A phenylalanine on a helix of the target, a polyketide cyclase/dehydrase from Sphingomonadales, offers its ring to a nanobody. Nearby lie acidic loop residues and a stretch of strand.

Target sequence: MKAETSFTINMAPIRVWSHLADFGAYAFWHPNYRFETDAMTPEQRIPLSYALYKGEYRIKAEATITASEKPDLFSWTVGIGGIAVLEETYRLESLASGTQVRHSIAFDGFFSRIIAVPFRRGLTQTLAIQDGAFVRFLKKEMHRAGGTNLNRHRRRARAARHTQKGANDG

Starting nanobody: EVQLQESGGGLVQAGGSLRLSCAASGSTISNKIMGWYRQAPGKQREVVAVITSSGKTYYVDSVKGRFTISRDNAKNTVYLQMNSLKPEDTAVYYCNVIFYSSSTLDEWGKGTLVTVSS

Backbone model:
Amino acid sequence: MKAETSFTINMAPIRVWSHLADFGAYAFWHPNYRFETDAMTPEQRIPLSYALYKGEYRIKAEATITASEKPDLFSWTVGIGGIAVLEETYRLESLASGTQVRHSIAFDGFFSRIIAVPFRRGLTQTLAIQDGAFVRFLKKEMHRAGGTNLNRHRRRARAARHTQKGANDG
Amino acid sequence: EVQLQESGGGLVQAGGSLRLSCAASGSTISNKIMGWYRQAPGKQREVVAVITSSGKTYYVDSVKGRFTISRDNAKNTVYLQMNSLKPEDTAVYYCNVIFYSSSTLDEWGKGTLVTVSS
Repeated sequence: MKAETSFTINMAPIRVWSHLADFGAYAFWHPNYRFETDAMTPEQRIPLSYALYKGEYRIKAEATITASEKPDLFSWTVGIGGIAVLEETYRLESLASGTQVRHSIAFDGFFSRIIAVPFRRGLTQTLAIQDGAFVRFLKKEMHRAGGTNLNRHRRRARAARHTQKGANDG
Repeated sequence: EVQLQESGGGLVQAGGSLRLSCAASGSTISNKIMGWYRQAPGKQREVVAVITSSGKTYYVDSVKGRFTISRDNAKNTVYLQMNSLKPEDTAVYYCNVIFYSSSTLDEWGKGTLVTVSS
């Protein structure tokens, strides 16, 4: 069983993907996931906790990275007691002026028959809430990038024109 | 099992500075995403600053430019440098592994009280 959402954002796919892979930032935008360590490599097991009911309950689990294909795909399975129960996937497609993001959660095997049918609408709404939080976070990053990154870009562009020098801060 | 001890709080006038320390024992924190949190009276505990294992930092908007999170992996310690303190920064400050960042979990330390007088 699969629940899926889609949205667009005026940000290049490589930058969107980099924010998705940045598990440290999840503390500031993601309503549910908290990861113990950064995502490193495929097959790495990463302890996580998942908030339910506005944070009143938190489930401990493990993520295993299943795809880390910059800038197109980022996915992980979530397991409890060593048993994978779902896979979460972000697929990114380039648009003329940004990125289309497809965000899905898939339940496998036994759990898809018990959980998916009665709660599919709730799962889609959960994904939409996560997507809304991510879009708000990305918009803040674009405002920050508009000021700060432009200054760094101008400094690096000047340095690159002269084909020289050791790096400086920016 | 990580055990965390916060220190460095106190009473300070508005505009002042404090440096909080979070000493970890029982496990290495160098590969963990660490956070500083605060809880004002009558409010929920909120994340203030996060530092990743690679050293990237994040801040809640109300403290950006004033607070700096850092880590010293050799000392198994995380710091929060707080500058230009305001009365609204008054809270008990906690550190934790970001994994444990539920307001209802019992894996928090005692914290360190920061009081900013006007």

Numbering runs sequentially along each chain, with no antibody scheme. All structures and changes in binding here are computed, not measured, and reflect how a predictive model judges each variant's interface.

That phenylalanine is the target's Phe28, which initially meets the binder's Val47, Val50 and Tyr58. Each round edits the best design so far and is compared with it.

Round 1 makes Y58R in CDR2, which is predicted to boost binding. The tyrosine hydrogen-bonds to the target's Asp22 and lies against Gly24, Ala25 and Phe28. Arginine keeps Ala25 and Phe28, reaches Phe137 and forms salt bridges with Asp22 and Glu141. These gains plausibly outweigh its closeness to the target's positive Arg144 and the loss of a backbone hydrogen bond between binder Asn31 and target Thr37. The edit is kept.

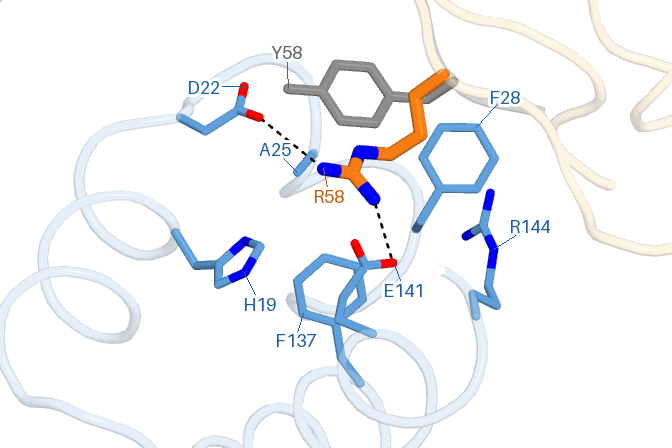
Y58R near the target's Asp22, Phe28 and Glu141, with the old side chain gray, the new one orange and target residues blue. Here and below, any dashes link polar atoms that lie close in one sampled model; only those that persist from model to model count as bonds in the text.

In round 2, S54R leaves predicted binding about the same. This CDR2 serine only grazes the target's Asp38, whereas arginine makes a salt bridge and a backbone hydrogen bond with it. The cost of taking charged groups out of water may cancel the benefit. Ser54 stays.

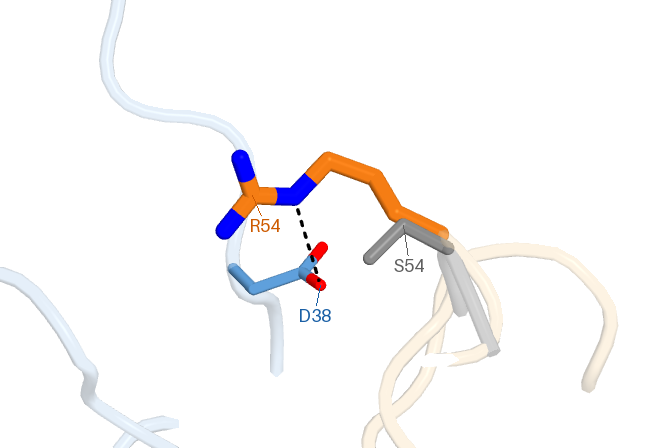
S54R beside the target's Asp38.

Round 3, T52I+R58T, is predicted to diminish binding sharply. The binder's Thr52 rests against target Asp38, and its Arg58 pairs with Asp22 and Glu141. The variant has no reliable placement, so its contacts cannot be read. Putting a greasy side chain beside an acid and removing salt bridges could each do harm, and both edits are dropped.

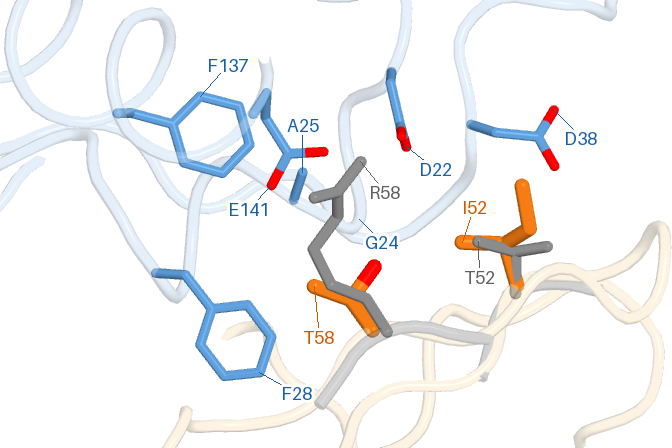
T52I+R58T with the target's Asp22, Phe28, Asp38 and Glu141.

For Y100S+S102T in CDR3, round 4 predicts greatly diminished binding. Position 100 makes no lasting target contact before or after, and position 102 loses only a faint touch on the target's Arg58. The binder's own Arg58 also leaves target Phe137. These small changes do not explain so large a drop, and the pair is discarded.

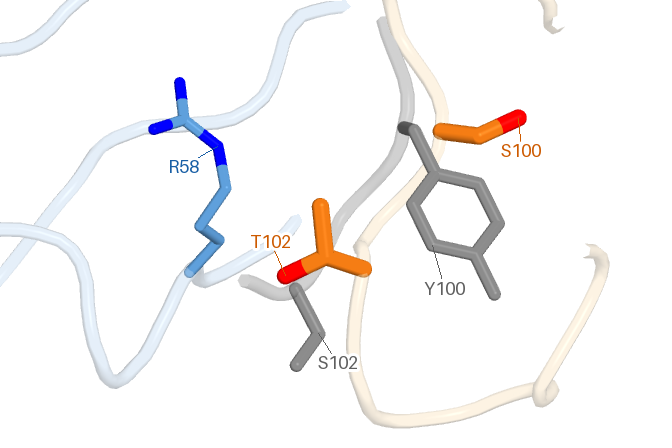
Y100S+S102T near the target's Arg58.

Round 5 edits CDR3 with I98V+F99G and is predicted to boost binding. Position 98 shifts from the target's Ala27 to Arg34. Glycine gives up the phenylalanine's packing on target Glu36, Pro47, Leu48, Ser49 and Lys60 but keeps the backbone hydrogen bond to Ser49, while binder Val97 now meets Glu36. Smaller residues may let the loop settle better, though this round cannot divide the credit. Both edits join Y58R in the best design so far.

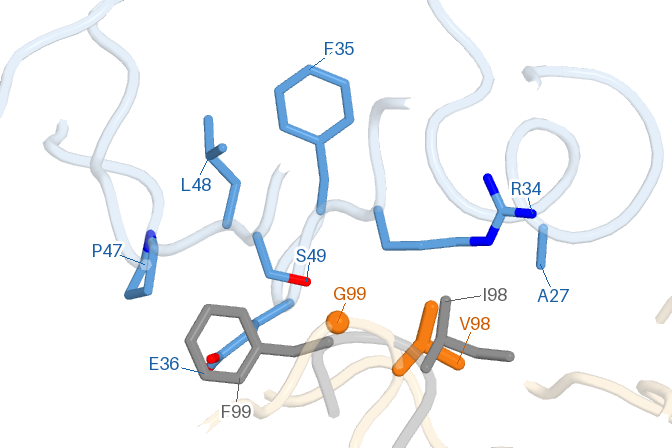
I98V+F99G with the target's Ala27, Arg34, Glu36 and Ser49.

V97L, in round 6, is predicted to diminish binding. Valine packs against the target's Glu36, but the longer leucine finds no stable partner. In CDR2, Thr52 and Ser54 gain hydrogen bonds to target Asp38 as Ser53 loses its backbone bond there. Valine's compact branching seems to fit better, and it is retained.

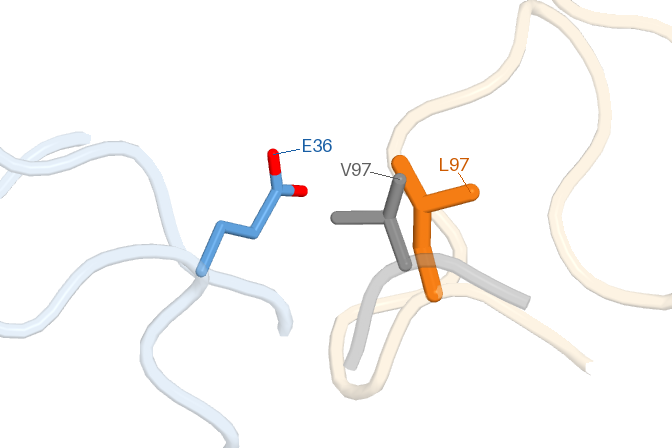
V97L beside the target's Glu36.

Round 7 brings K32E in CDR1, and predicted binding is severely diminished. Lysine forms a salt bridge with the target's Glu36, while the glutamate variant cannot be placed with confidence. Turning attraction into repulsion is the likely cause, and Lys32 stays.

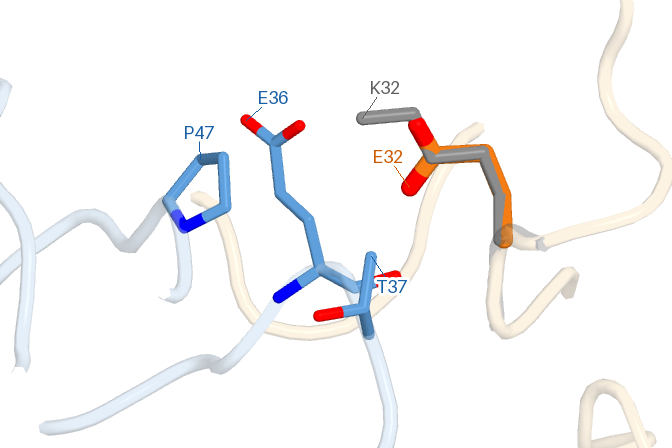
K32E, with the variant laid onto the earlier design's pose, near the target's Glu36, Thr37 and Pro47.

With S101G in round 8, predicted binding hardly moves. This CDR3 serine skims the target's Glu36, Ser49, Arg58 and Lys60, and glycine only brushes Arg58. Binder Tyr100 and Ser102 pick up packing on Glu36 and Arg58 respectively, perhaps offsetting any small loss. The edit is not adopted.

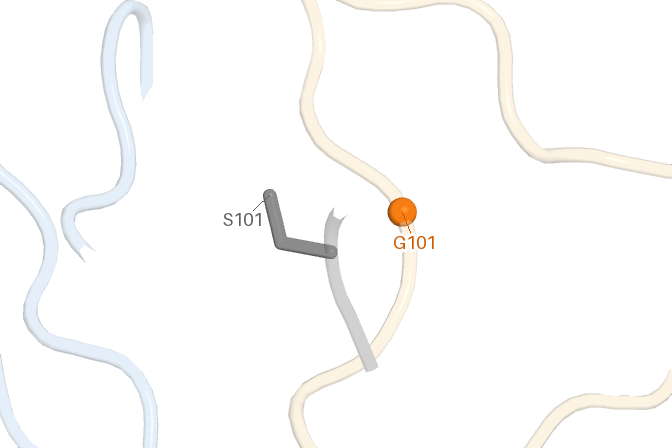
S101G, with the old binder laid onto the new pose and no target residue close enough to draw.

Round 9 combines I33Q+G99Y, which is predicted to diminish binding heavily. In CDR1, Ile33 packs against the target's Phe23, Gly24, Glu36, Thr37 and Asp38, and its backbone hydrogen-bonds to that of Glu36. Binder Gly99 bonds to target Ser49. No trustworthy pose emerges, and either polarity at 33 or bulk at 99 could be responsible. Neither edit is kept.

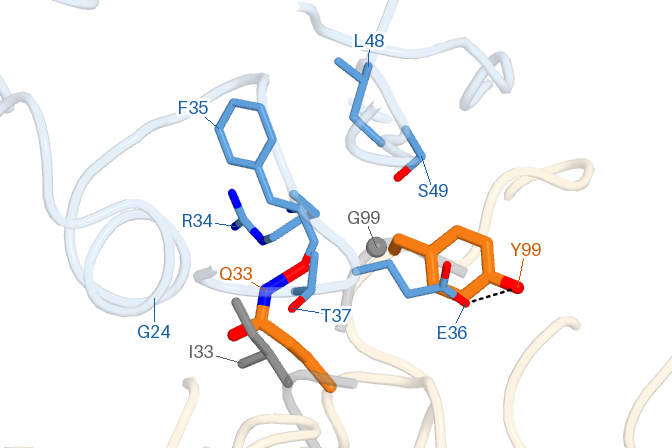
I33Q+G99Y with the target's Gly24, Arg34, Glu36 and Ser49.

Round 10 tests I33R alone, and the model predicts a steep fall in binding. The close fit of Ile33 between the target's Phe23 and its Glu36 loop gives way to an uncertain pose. Despite the nearby acids, this spot appears to need a compact hydrophobic side chain more than a positive charge. Isoleucine remains.

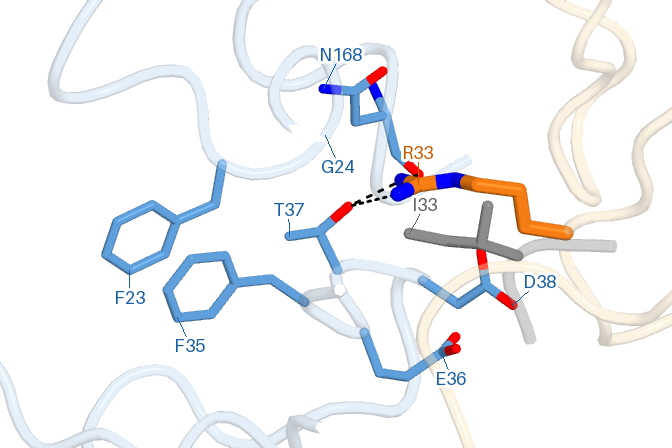
I33R among the target's Phe23, Gly24, Glu36 and Asp38.

The CDR2 pair V50S+R58F, in round 11, is predicted to diminish binding. Valine covers the target's Gly24 and Phe28, while serine keeps Phe28 and hydrogen-bonds to the Gly24 backbone. The new phenylalanine lies against target Asp22, Gly24, Ala25 and Phe28 but loses arginine's Glu141 salt bridge and Phe137 contact. Binder Val60 also reaches Phe28. Less hydrophobic cover at 50 or no polar partner at 58 might explain the result, and both edits are set aside.

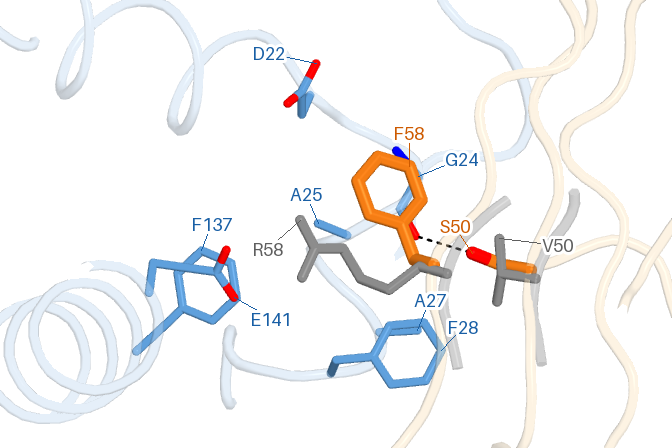
V50S+R58F with the target's Asp22, Gly24, Phe28 and Glu141.

In round 12, G99F is predicted to diminish binding. Glycine's backbone bond to the target's Ser49 disappears, and the restored ring merely grazes Glu36 and Lys60. Binder Val97 loses Glu36, although Lys32 gains packing there and Thr52 bonds to target Asp38. Because this undoes only part of round 5, it shows that glycine is favored when Val98 is present, possibly by leaving the loop room. Gly99 stays.

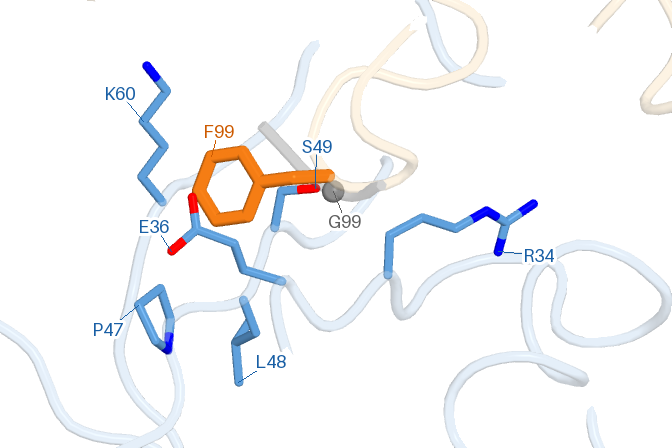
G99F near the target's Glu36, Ser49 and Lys60.

Round 13, V98R, greatly diminishes predicted binding. Like valine, arginine packs on the target's Arg34, but it brings positive charge close to both that residue and target Arg58. The bond from binder Gly99 to target Ser49 is also lost. Repulsion probably disturbs the loop, and Val98 is kept.

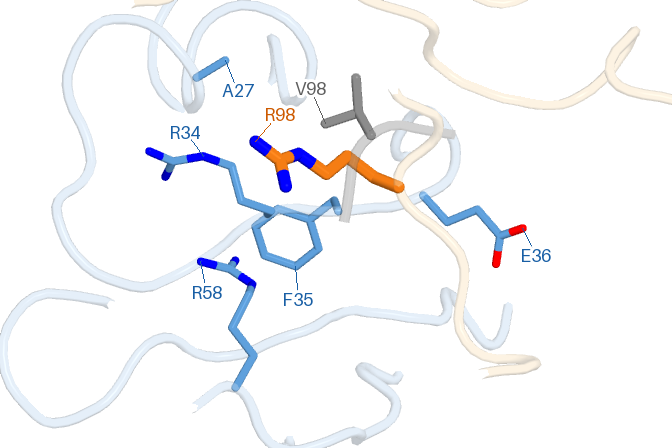
V98R with the target's Arg34, Glu36 and Arg58.

R58H in round 14 is predicted to boost binding. The binder's arginine by now packs on target Ala25, Phe28 and Phe137 and pairs with Glu141, still close to Arg144. Histidine instead hydrogen-bonds to Asp22 and lies on Gly24, Ala25 and Phe28. Escaping the like charge may help, but the original tyrosine made similar contacts and ranked below arginine, so contacts alone do not explain the gain. His58 enters the best design so far.

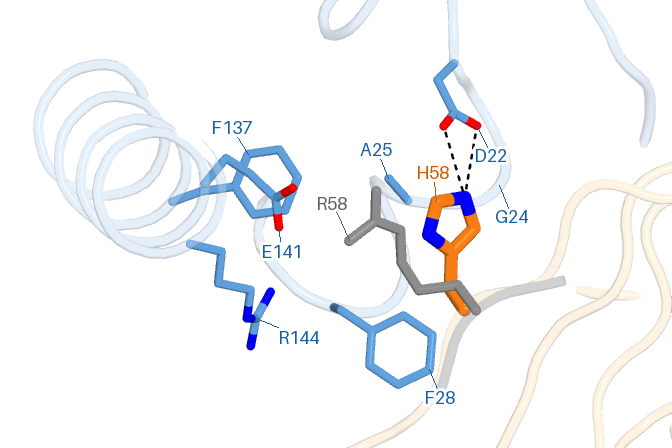
R58H with the target's Asp22, Phe28, Glu141 and Arg144.

Round 15 makes Y59F in CDR2, with essentially no change in predicted binding. Either ring only brushes the target's Phe28, so the hydroxyl seems to matter little. Binder Ser101 loses a hydrogen bond to the backbone of target Arg58 without evident cost. Tyr59 stays.

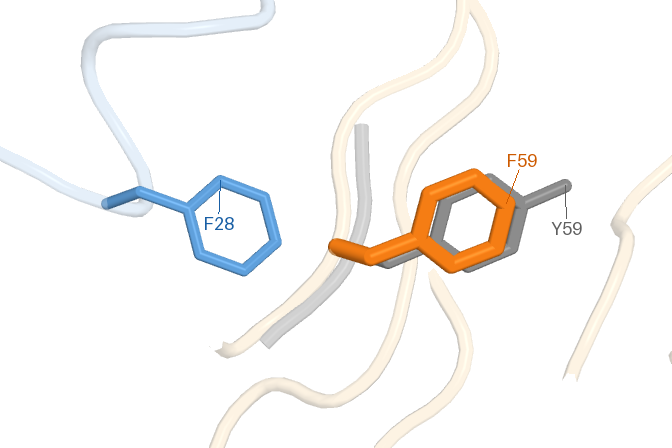
Y59F beside the target's Phe28.

N31L, in round 16, leaves predicted binding about level. This CDR1 asparagine lightly touches the target's Glu36 and Thr37, and leucine makes a backbone hydrogen bond to Thr37. Such a bond needs no particular side chain, which may explain the tolerance. The edit is not carried forward.

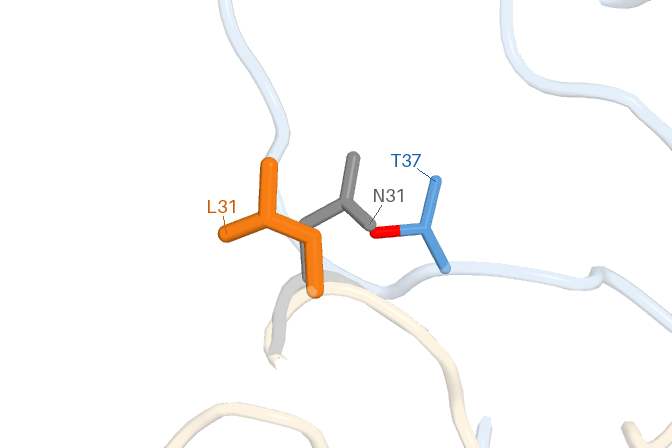
N31L beside the target's Thr37.

Round 17, K32R+V50Y, is predicted to diminish binding drastically. Binder Lys32 pairs with target Glu36 and Val50 sits against Gly24 and Phe28, but the variant has no dependable pose. Arginine preserves the charge, so crowding by tyrosine is a reasonable suspicion, though neither edit is tested alone. Both are dropped.

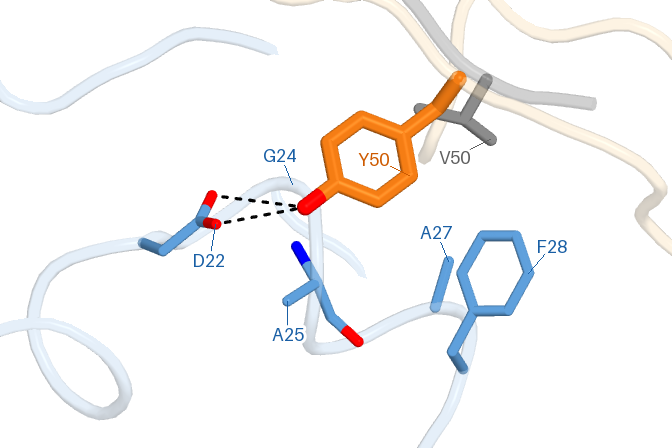
V50Y with the target's Gly24, Ala27 and Phe28.

In round 18, I33P+Y59L brings a large predicted loss of binding. Ile33 is closely packed and Tyr59 only skims the target's Phe28, while the variant's placement is unresolved. Proline lacks a backbone NH and could disrupt the pairing with target Glu36, but a contribution from leucine cannot be excluded. Neither edit is kept.

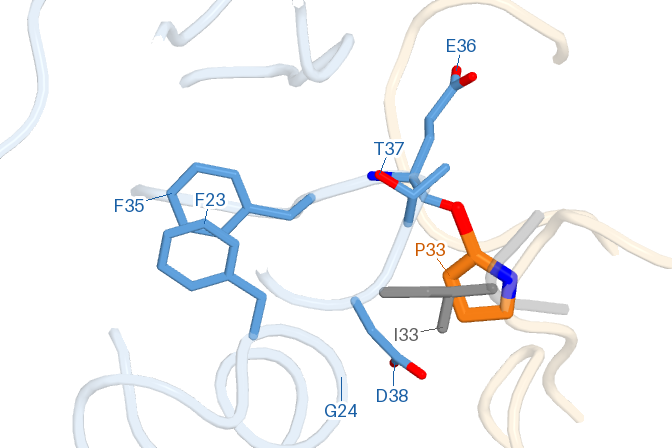
I33P with the target's Phe23, Gly24, Glu36 and Asp38.

The best design overall carries Y58H+I98V+F99G. It has a confidently modelled interface and is predicted to bind far better than the starting nanobody.

Final sequence: EVQLQESGGGLVQAGGSLRLSCAASGSTISNKIMGWYRQAPGKQREVVAVITSSGKTHYVDSVKGRFTISRDNAKNTVYLQMNSLKPEDTAVYYCNVVGYSSSTLDEWGKGTLVTVSS

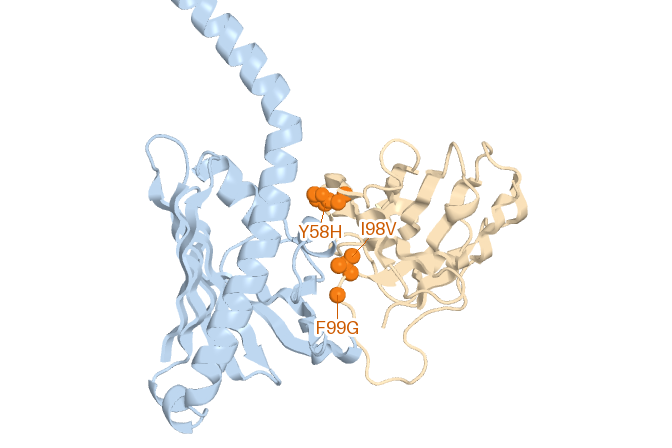
The final complex, with the target pale blue, the binder pale orange and side chains that differ from the start as orange spheres.

Against this target, the predictions favor a binder with isoleucine at 33, packed between the target's Phe23 and Glu36 loop, and lysine at 32 to pair with Glu36. Around the target's Phe28, they favor keeping valines at binder positions 47 and 50, with histidine at 58 also bonding to Asp22. Binder Thr52 and Ser53 meet target Asp38, Lys56 pairs with Asp22, and Asp61 pairs with Lys140 and Arg144, although none of these was edited alone. In CDR3, the preference is for compact valines at 97 and 98 and glycine at 99, whose backbone reaches the target's Ser49.

The predictions disfavor a negative charge at binder position 32, arginine at 33 or 98, leucine at 97 and an aromatic ring at 99. Bulk at 50 and the paired changes at 100 and 102 also deserve caution, while the single edits at 31, 54, 59 and 101 make little predicted difference.